The target was a bacterial addiction module toxin of the RelE/StbE family, with this sequence: MEVAFSKSFKKEFSKRIKSTPSEKEFWTKLEIFIADPFHQLLKTHKLSGKLKGLWSFSVEYDVRVIFYITKDKPKKAVFVDIGTHHEVY

The starting binder was a nanobody, numbered sequentially along its chain: QVQLVESGGGLVQAGGSLRLSCAASGYSSSILLIGWFRQAPGKEREGVAAMPGRAGLTLYADSVKGRFTISRDKGKNTVYLQMDSLKPEDTATYYCAAVEAAGLFELFTHWGQGTQVTVSS

Computed backbone of the complex, before any changes:
């Protein structure tokens, strides 16, 4: 899976994740995501409500990445938010 | 720059084995993942096996689990794909690929030229 990072993702990553224990876990899960975005360890699923059309995968307990998948060929996953359940929902 | 050269492809009878090699030059700690992909004529490219740098596990497509093994020789910067119990449906061009974090949030995929594997009945 090809991955792109939005300006909003980079901003929230720097604010919420950078220099925390979750930073290392993010890079570990990104490696798995690139190889298989639907690997069971990621618990990837579609979102509903105000986040309809977006997807979520788990970095660690309570920390998630929010992304969408483009219709391009090859498809890209565009990361748009990261944080705890309260921060991203 | 990371450069990847595949070798070890060829013609083999069903039930046989092959070992593919991927020689990596310019390898660094910025590589997030290295793996094998394959593409048969008229089909989309599919992932076969991967070694994440940090995750400490190997990943396999369901169609090759138990038959294929990815491994690495750090002394030679070489990644291998051992392919056992080969089937005609394994016939494809096999590519080595590496994903590099070239900078913060800058990902780039390096591809080898590919090596042909043909499995006859």
């Amino acid at each position: 899976m090809e991955v792109a990072f939005s300006k909003s993702f980079k901003k929230e990553f720097s604010k919420r994740i950078k220099s925390t224990p979750s930073e290392k876990e993010f890079w570990t899960k990104l490696e798995i995501f690139i190889a298989d975005p639907f690997h069971q360890l990621l618990k990837t699923h579609k979102l509903s409500g105000k986040l309809k059309g977006l997807w979520s995968f788990s970095v660690e307990y309570d920390v998630r990445v929010i992304f969408y998948i483009t219709k391009d060929k090859p498809k890209k996953a565009v990361f748009v938010d990261i944080g705890t359940h309260h921060e991203v929902y | 720059q990371v450069q990847l050269v595949e070798s070890g492809g060829g013609l083999v009878q069903a039930g046989g084995s092959l070992r593919l090699s991927c020689a990596a030059s310019g390898y660094s700690s910025s590589i997030l993942l290295i793996g094998w992909f394959r593409q048969a004529p008229g089909k989309e490219r599919e992932g076969v096996a991967a070694m994440p740098g940090r995750a400490g596990l190997t990943l396999y497509a369901d169609s090759v689990k138990g038959r294929f093994t990815i491994s690495r020789d750090k002394g030679k910067n070489t990644v291998y794909l051992q392919m056992d119990s080969l089937k005609p449906e394994d016939t494809a061009t096999y590519y080595c690929a590496a994903v590099e974090a070239a900078g913060l949030f800058e990902l780039f995929t390096h591809w080898g030229q590919g090596t042909q594997v043909t499995v006859s009945s």

Every structure and every verdict on binding here was predicted by computer, and none was measured.

The first variant took the starting design as its template and swapped binder Arg54 to Tyr, Val99 to Met and Leu107 to Phe. Arg54, in CDR2, had lain against the target's Trp27, Thr28 and Glu31, with a salt bridge and a backbone hydrogen bond to Glu31. In CDR3, Val99 had touched target Ile34, and Leu107 target Val3 and Phe5. The variant ranked far worse. It could not be placed reliably on the target, so no single swap could be blamed.

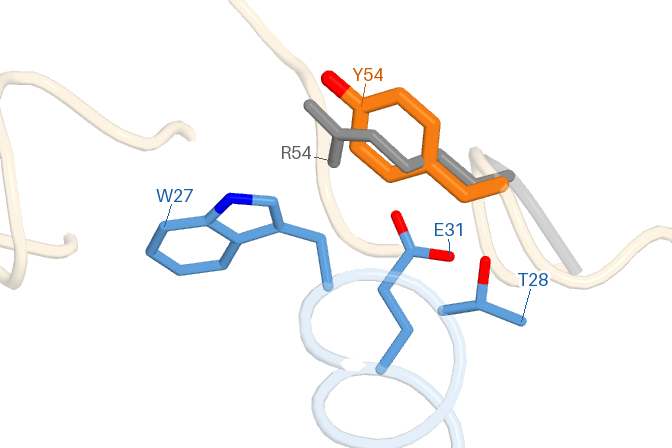
Binder Arg54 to Tyr, with the old side chain gray, the new one orange, and target Trp27, Thr28 and Glu31 blue. Dashes in these pictures mark polar contacts in a single prediction; a bond that most other predictions lack is treated as absent in the text.

Next came Ala50 to Pro in CDR2, with Val99 to Lys. The alanine had grazed target Ala35, while the valine had rested on target Ile34. This pair ranked worse. The proline settled against Ala35, and the lysine kept Ile34 while adding a salt bridge to target Glu2. Those gains did not explain the decline, though proline may have strained the backbone.

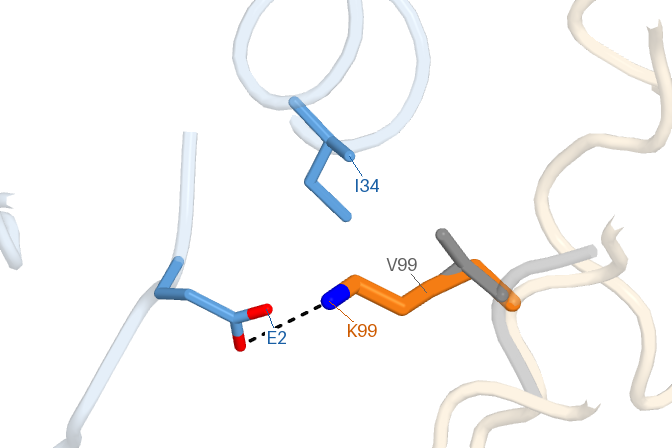
Binder Val99 to Lys, with target Glu2 and Ile34.

In CDR1, Leu32 to Lys was paired with Leu33 to Ser. Binder Leu32 had leaned on target Glu31, and Leu33 had skimmed target Glu31 and Ala35. The result ranked far worse. Lysine stayed against Glu31 without forming a salt bridge, serine made no lasting contact, and binder Ala55 lost its backbone hydrogen bond to Glu31. The leucines may have helped support neighboring CDR2.

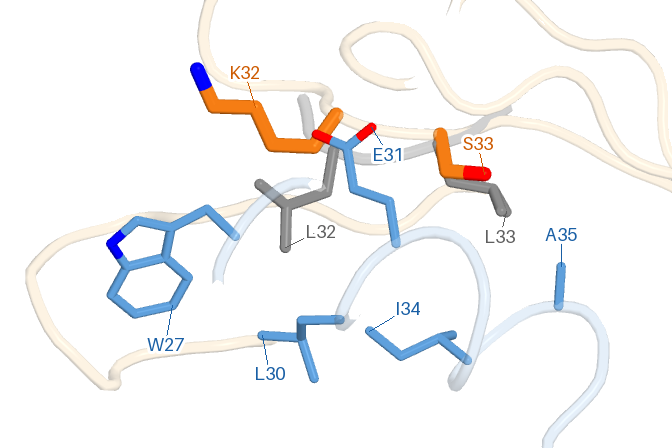
Binder Leu32 to Lys and Leu33 to Ser, with target Trp27, Glu31, Ile34 and Ala35.

Another variant swapped Pro52 to Leu and Gly53 to Asn in CDR2. The proline had touched target Glu31, and the glycine had made a backbone hydrogen bond to it. This one ranked better and became the template. Asn53 kept the bond, Leu52 reached both Glu31 and target Ile32, and binder Leu57 also met that isoleucine. Broader hydrophobic cover plausibly helped, even though binder Arg54 gave up its salt bridge.

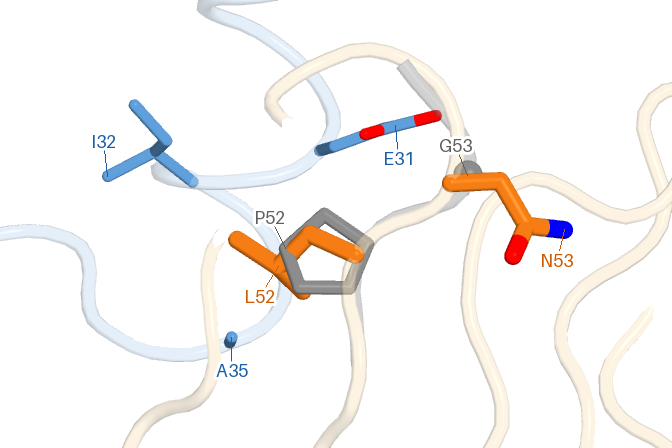
Binder Pro52 to Leu and Gly53 to Asn, with target Glu31, Ile32 and Ala35.

Then came Leu33 to Tyr, Ala55 to Glu and Leu107 to Glu. In this template, Leu33 touched target Ile34, Ala55 bonded to target Glu31 and touched target Ile32, and Leu107 covered target Val3 and Phe5. The combination ranked far worse, with no dependable model of the complex. Putting acids beside Glu31 and on a hydrophobic patch was probably costly, though the bulky tyrosine could also have contributed.

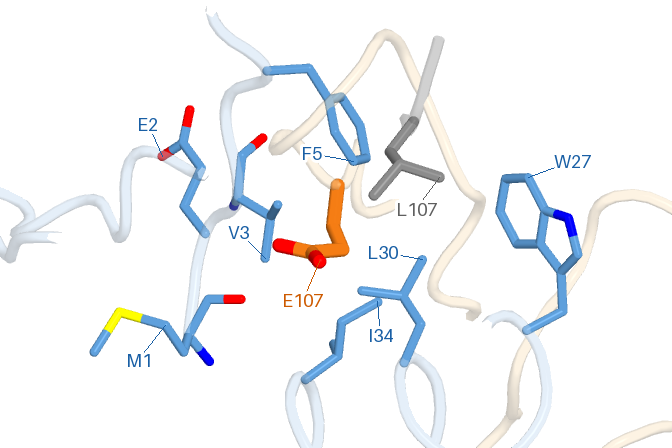
Binder Leu107 to Glu, laid onto the template's pose, with target Glu2, Val3, Phe5 and Leu30.

Leu52 to Phe was tried with Phe105 to Tyr. Leu52 had spanned target Glu31 and Ile32, and Phe105, in CDR3, had nestled among target Phe5, Phe9, Lys10 and Phe13. These swaps ranked far worse, and the binder's position became uncertain. A hydroxyl may have been unwelcome among the target's phenylalanines, or a ring too bulky at binder position 52.

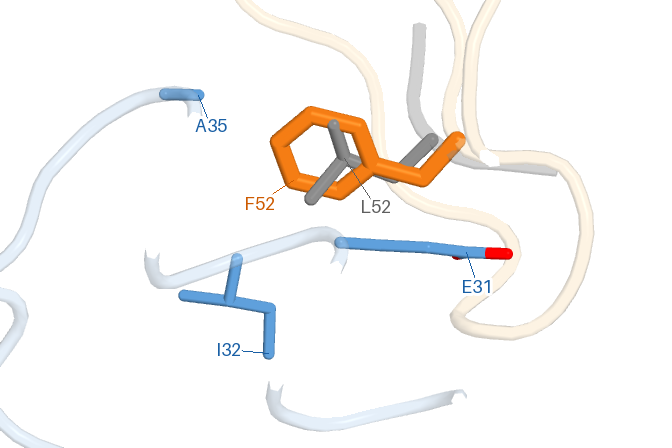
Binder Leu52 to Phe, with target Glu31, Ile32 and Ala35.

The following variant combined Leu52 to Asn, Asn53 to Gly and Phe105 to Trp, changing two residues that met target Glu31 and the one in the phenylalanine cluster. It ranked far worse. Tryptophan kept the cluster contacts and added target Trp27, and Asn52 hydrogen bonded to Glu31. However, binder positions 53, 54 and 55 all lost their backbone bonds to Glu31, which suggested that one new bond could not replace that set.

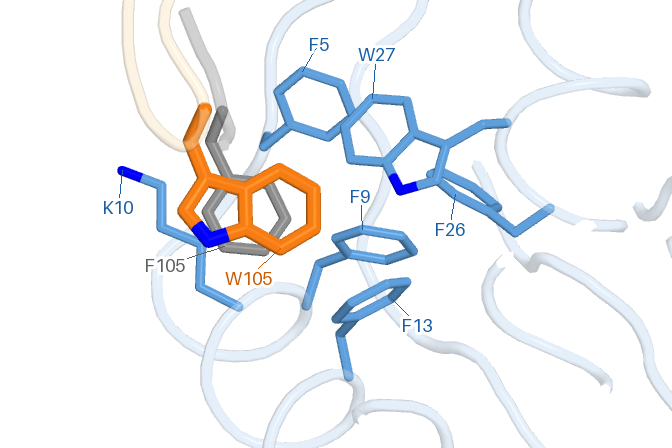
Binder Phe105 to Trp, with target Phe5, Phe9, Lys10, Phe13 and Trp27.

Asn53 to Ser came with Ala101 to Gln in CDR3. The asparagine had made a backbone bond to target Glu31, and the alanine had only brushed target Trp27. The ranking stayed about the same, and the template was kept. Serine preserved the bond, as one might expect of a backbone interaction, and glutamine still hardly reached Trp27. Binder Leu104 and Phe105 gained contact with Trp27, while Leu107 lost target Val3.

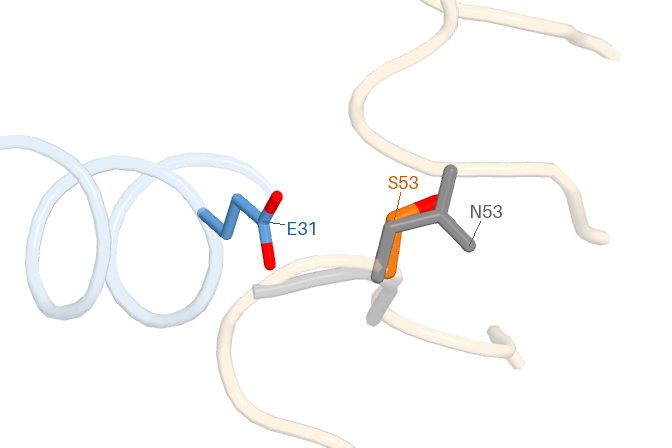
Binder Asn53 to Ser, with target Glu31.

The next swaps were Arg54 to Gly, Leu59 to Ile and Phe105 to Tyr. Arg54 had lain on target Trp27 and Glu31, Leu59 in CDR2 on target His39, and Phe105 in the cluster. Together they ranked worse. Glycine retained only the backbone bond to Glu31, and Ile59 touched target Ile32 as well as His39. Tyrosine lost the cluster and merely grazed target Lys10, again suggesting that the hydroxyl fitted poorly, although the missing arginine could also have mattered.

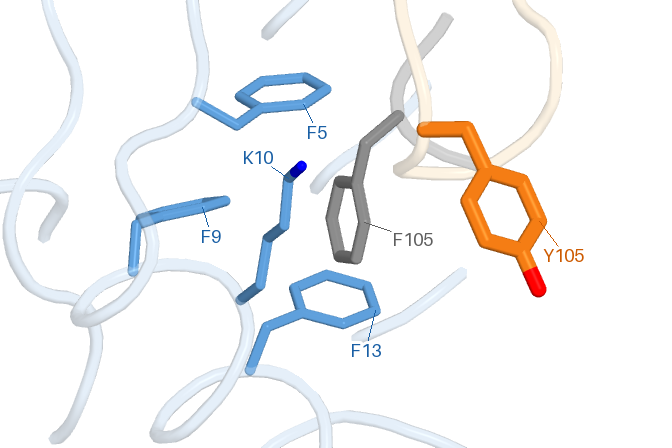
Binder Phe105 to Tyr, with target Phe5, Phe9, Lys10 and Phe13.

Arg54 to Gly then appeared with Leu57 to Asp, replacing CDR2 side chains that had rested on target Trp27 and Glu31, and on target Ile32, respectively. The variant ranked worse. Gly54 kept its backbone bond, but Asp57 found no stable partner, binder Asn53 lost its bond to Glu31, and binder Ala55 left the isoleucine. Stripping away nonpolar contact apparently loosened the loop.

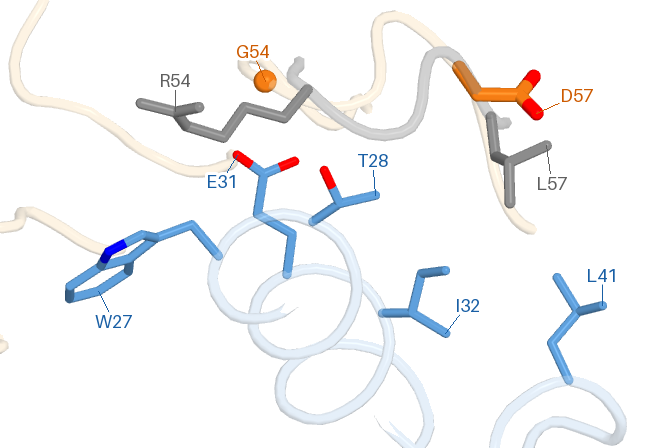
Binder Arg54 to Gly and Leu57 to Asp, with target Trp27, Thr28, Glu31, Ile32 and Leu41.

In the same loop, Leu52 to Arg was joined by Asn53 to Ala. Both old residues had engaged target Glu31, and the leucine also target Ile32. This design ranked far worse. Arginine formed a salt bridge with Glu31, but the binder shifted, Ala53 made no sustained contact, and binder Arg54 let go of target Trp27 and Glu31. The charge pair seemed a poor trade for the loop's fit.

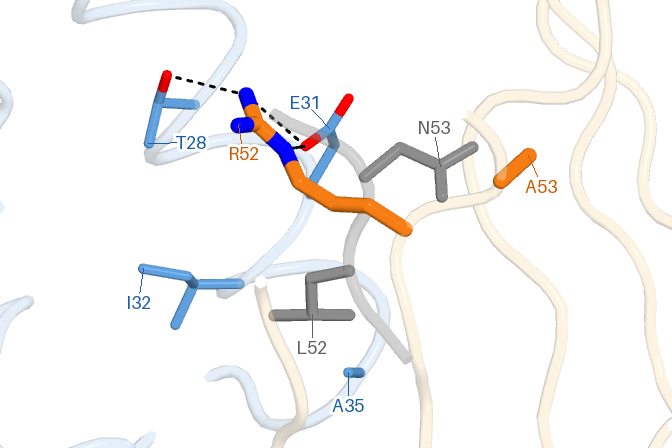
Binder Leu52 to Arg and Asn53 to Ala, with target Thr28, Glu31, Ile32 and Ala35.

Four swaps came together next: binder Leu32 to Ile, Asn53 to Ser, Ala101 to Gln and Leu104 to Glu. The first two sites had contacted target Glu31, and Ala101 had brushed target Trp27. Leu104, in CDR3, had only skimmed target Phe13, Lys18, Glu23 and Trp27. The variant ranked better, and all four entered the template.

Glu104 formed a salt bridge with Lys18 and lay against Trp27, despite the like charge of nearby Glu23. Binder Phe105 also reached Trp27, and the other three swapped sites kept their contacts. Since the swaps at 53 and 101 had made little difference before, the new salt bridge was a plausible explanation, but its effect could not be separated from that of binder Ile32.

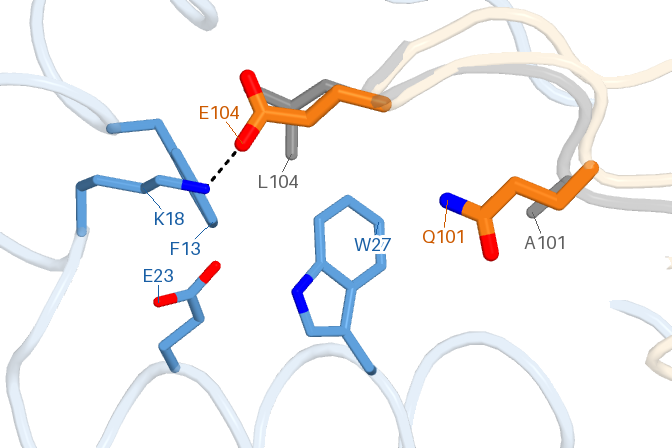
Binder Leu104 to Glu and Ala101 to Gln, with target Phe13, Lys18, Glu23 and Trp27.

On that template, binder Ile32 to Arg was combined with Phe105 to Asp. The isoleucine had touched target Glu31, and the phenylalanine the cluster and target Trp27. The pair ranked far worse. Arginine stayed against Glu31, while aspartate made a salt bridge to target Lys10 but lost every aromatic neighbor. A short, charged side chain probably could not stand in for a buried ring.

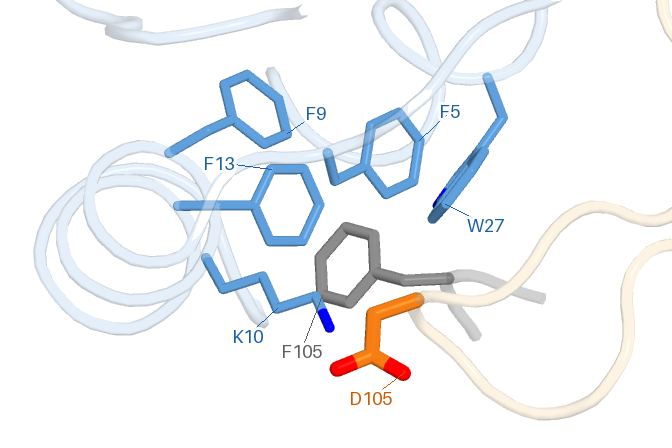
Binder Phe105 to Asp, with target Phe5, Phe9, Lys10, Phe13 and Trp27.

Another variant carried Gly56 to Asp in CDR2, with Ala102 to Leu and Phe108 to Lys in CDR3. None of the old residues had consistently touched the target. It ranked better and took over as the template. The new residues made no lasting contact either, so the interface offered no explanation for the gain.

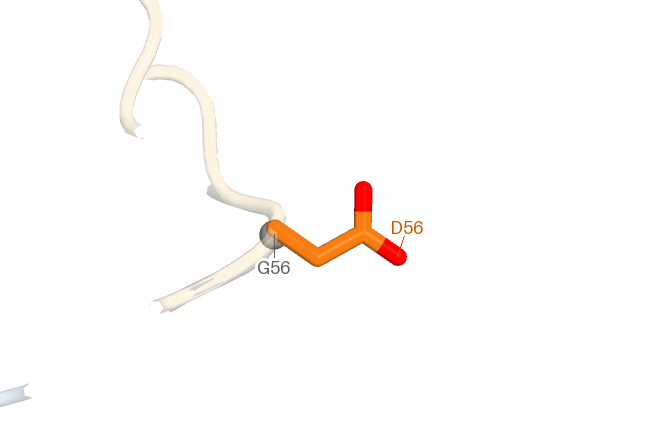
Binder Gly56 to Asp, with no target residue close enough to draw.

Leu33 to Met and Phe105 to Lys followed. Leu33 had by now covered target Ile34 and Ala35, while Phe105 had remained among the target's aromatic rings. This variant ranked far worse and yielded no trustworthy placement. A charge in the cluster was the likelier problem, though the methionine was not tested alone.

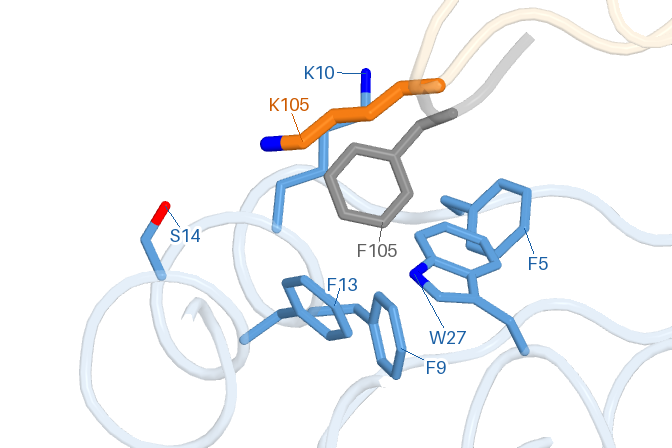
Binder Phe105 to Lys, laid onto the template's pose, with target Phe5, Phe9, Lys10, Phe13 and Trp27.

Then came Ala55 to Arg, Leu59 to Tyr and Phe105 to Val. Ala55 had made a backbone bond to target Glu31, Leu59 had touched target Ile32 and His39, and Phe105 had filled the cluster. The trio ranked worse. Arg55 traded that bond for a salt bridge to target Glu25, and Tyr59 hydrogen bonded to target Asp36. Valine kept target Phe5, Lys10 and Phe13 but missed Phe9 and Trp27. The added polar contacts apparently did not make up for these losses.

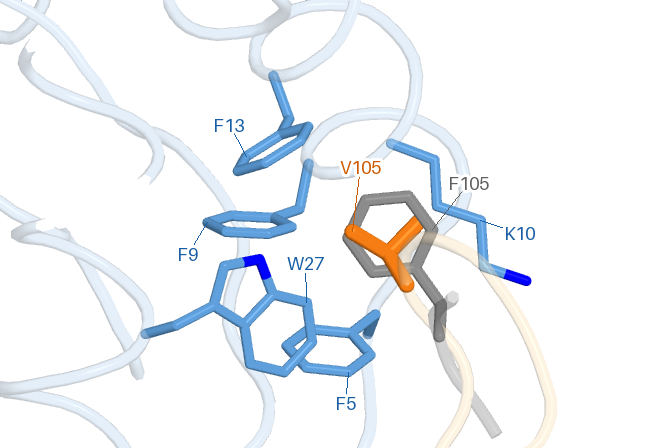
Binder Phe105 to Val, with target Phe5, Phe9, Lys10, Phe13 and Trp27.

A further variant swapped Leu52 to Asn, Ser53 to Arg, Arg54 to Tyr and Leu107 to Trp. The three CDR2 residues had all held target Glu31, and Leu107 had rested on target Phe5. It ranked far worse. Tryptophan spread across target Phe5, Trp27, Leu30 and Ile34, but Asn52 scarcely reached Glu31, and the backbone bonds from binder positions 53 to 55 vanished. Losing CDR2's hold probably outweighed anything the larger ring offered.

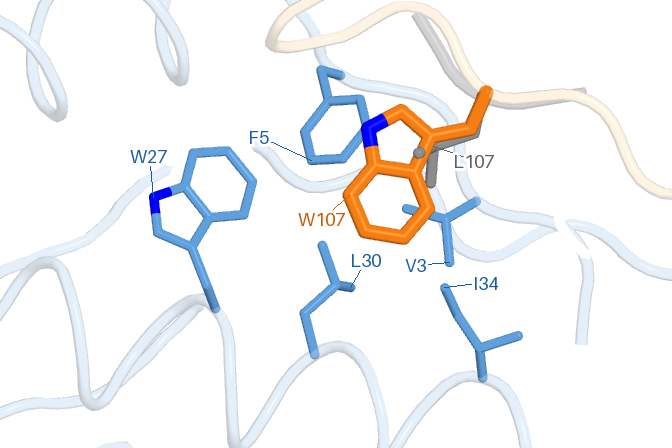
Binder Leu107 to Trp, with target Val3, Phe5, Trp27, Leu30 and Ile34.

The best design overall was therefore the template carrying Leu32 to Ile, Pro52 to Leu, Gly53 to Ser, Gly56 to Asp, Ala101 to Gln, Ala102 to Leu, Leu104 to Glu and Phe108 to Lys. It ranked far better than the start, and its interface was predicted with confidence. Its sequence was: QVQLVESGGGLVQAGGSLRLSCAASGYSSSIILIGWFRQAPGKEREGVAAMLSRADLTLYADSVKGRFTISRDKGKNTVYLQMDSLKPEDTATYYCAAVEQLGEFELKTHWGQGTQVTVSS

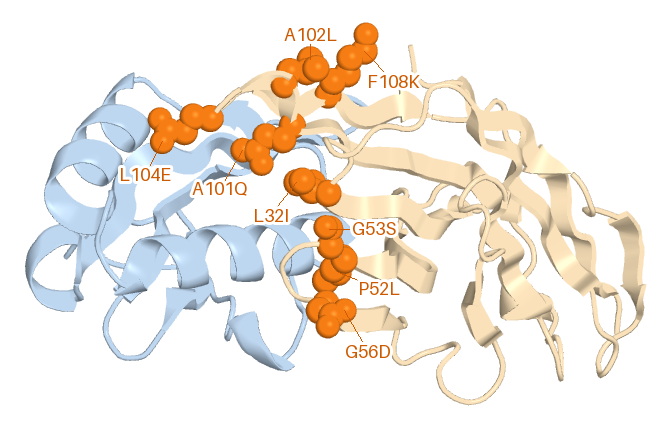
The whole final complex, with the target pale blue, the binder pale orange, and side chains that differ from the start as orange spheres.

What the predictions favored was a binder with two anchors. One was phenylalanine at binder position 105, set among target Phe5, Phe9, Lys10, Phe13 and Trp27. Every variant with Tyr, Trp, Val, Asp or Lys there ranked lower, though always alongside other swaps. The other was the CDR2 backbone at positions 53 to 55, hydrogen bonded to target Glu31, with Ser or Asn at 53, Arg54 lying on target Trp27, and a small Ala55.

Around these, the favored design placed aliphatic side chains: binder Ile32 on target Glu31, Leu52 and Leu59 on target Ile32, Leu33 and Val99 on target Ile34, and Leu107 on target Phe5. Binder Glu104 paired with target Lys18, and binder Thr109 and Trp111 hydrogen bonded to target Glu2. The predictions argued against putting charge on the hydrophobic patches, and against any new salt bridge or larger ring that came at the expense of either anchor.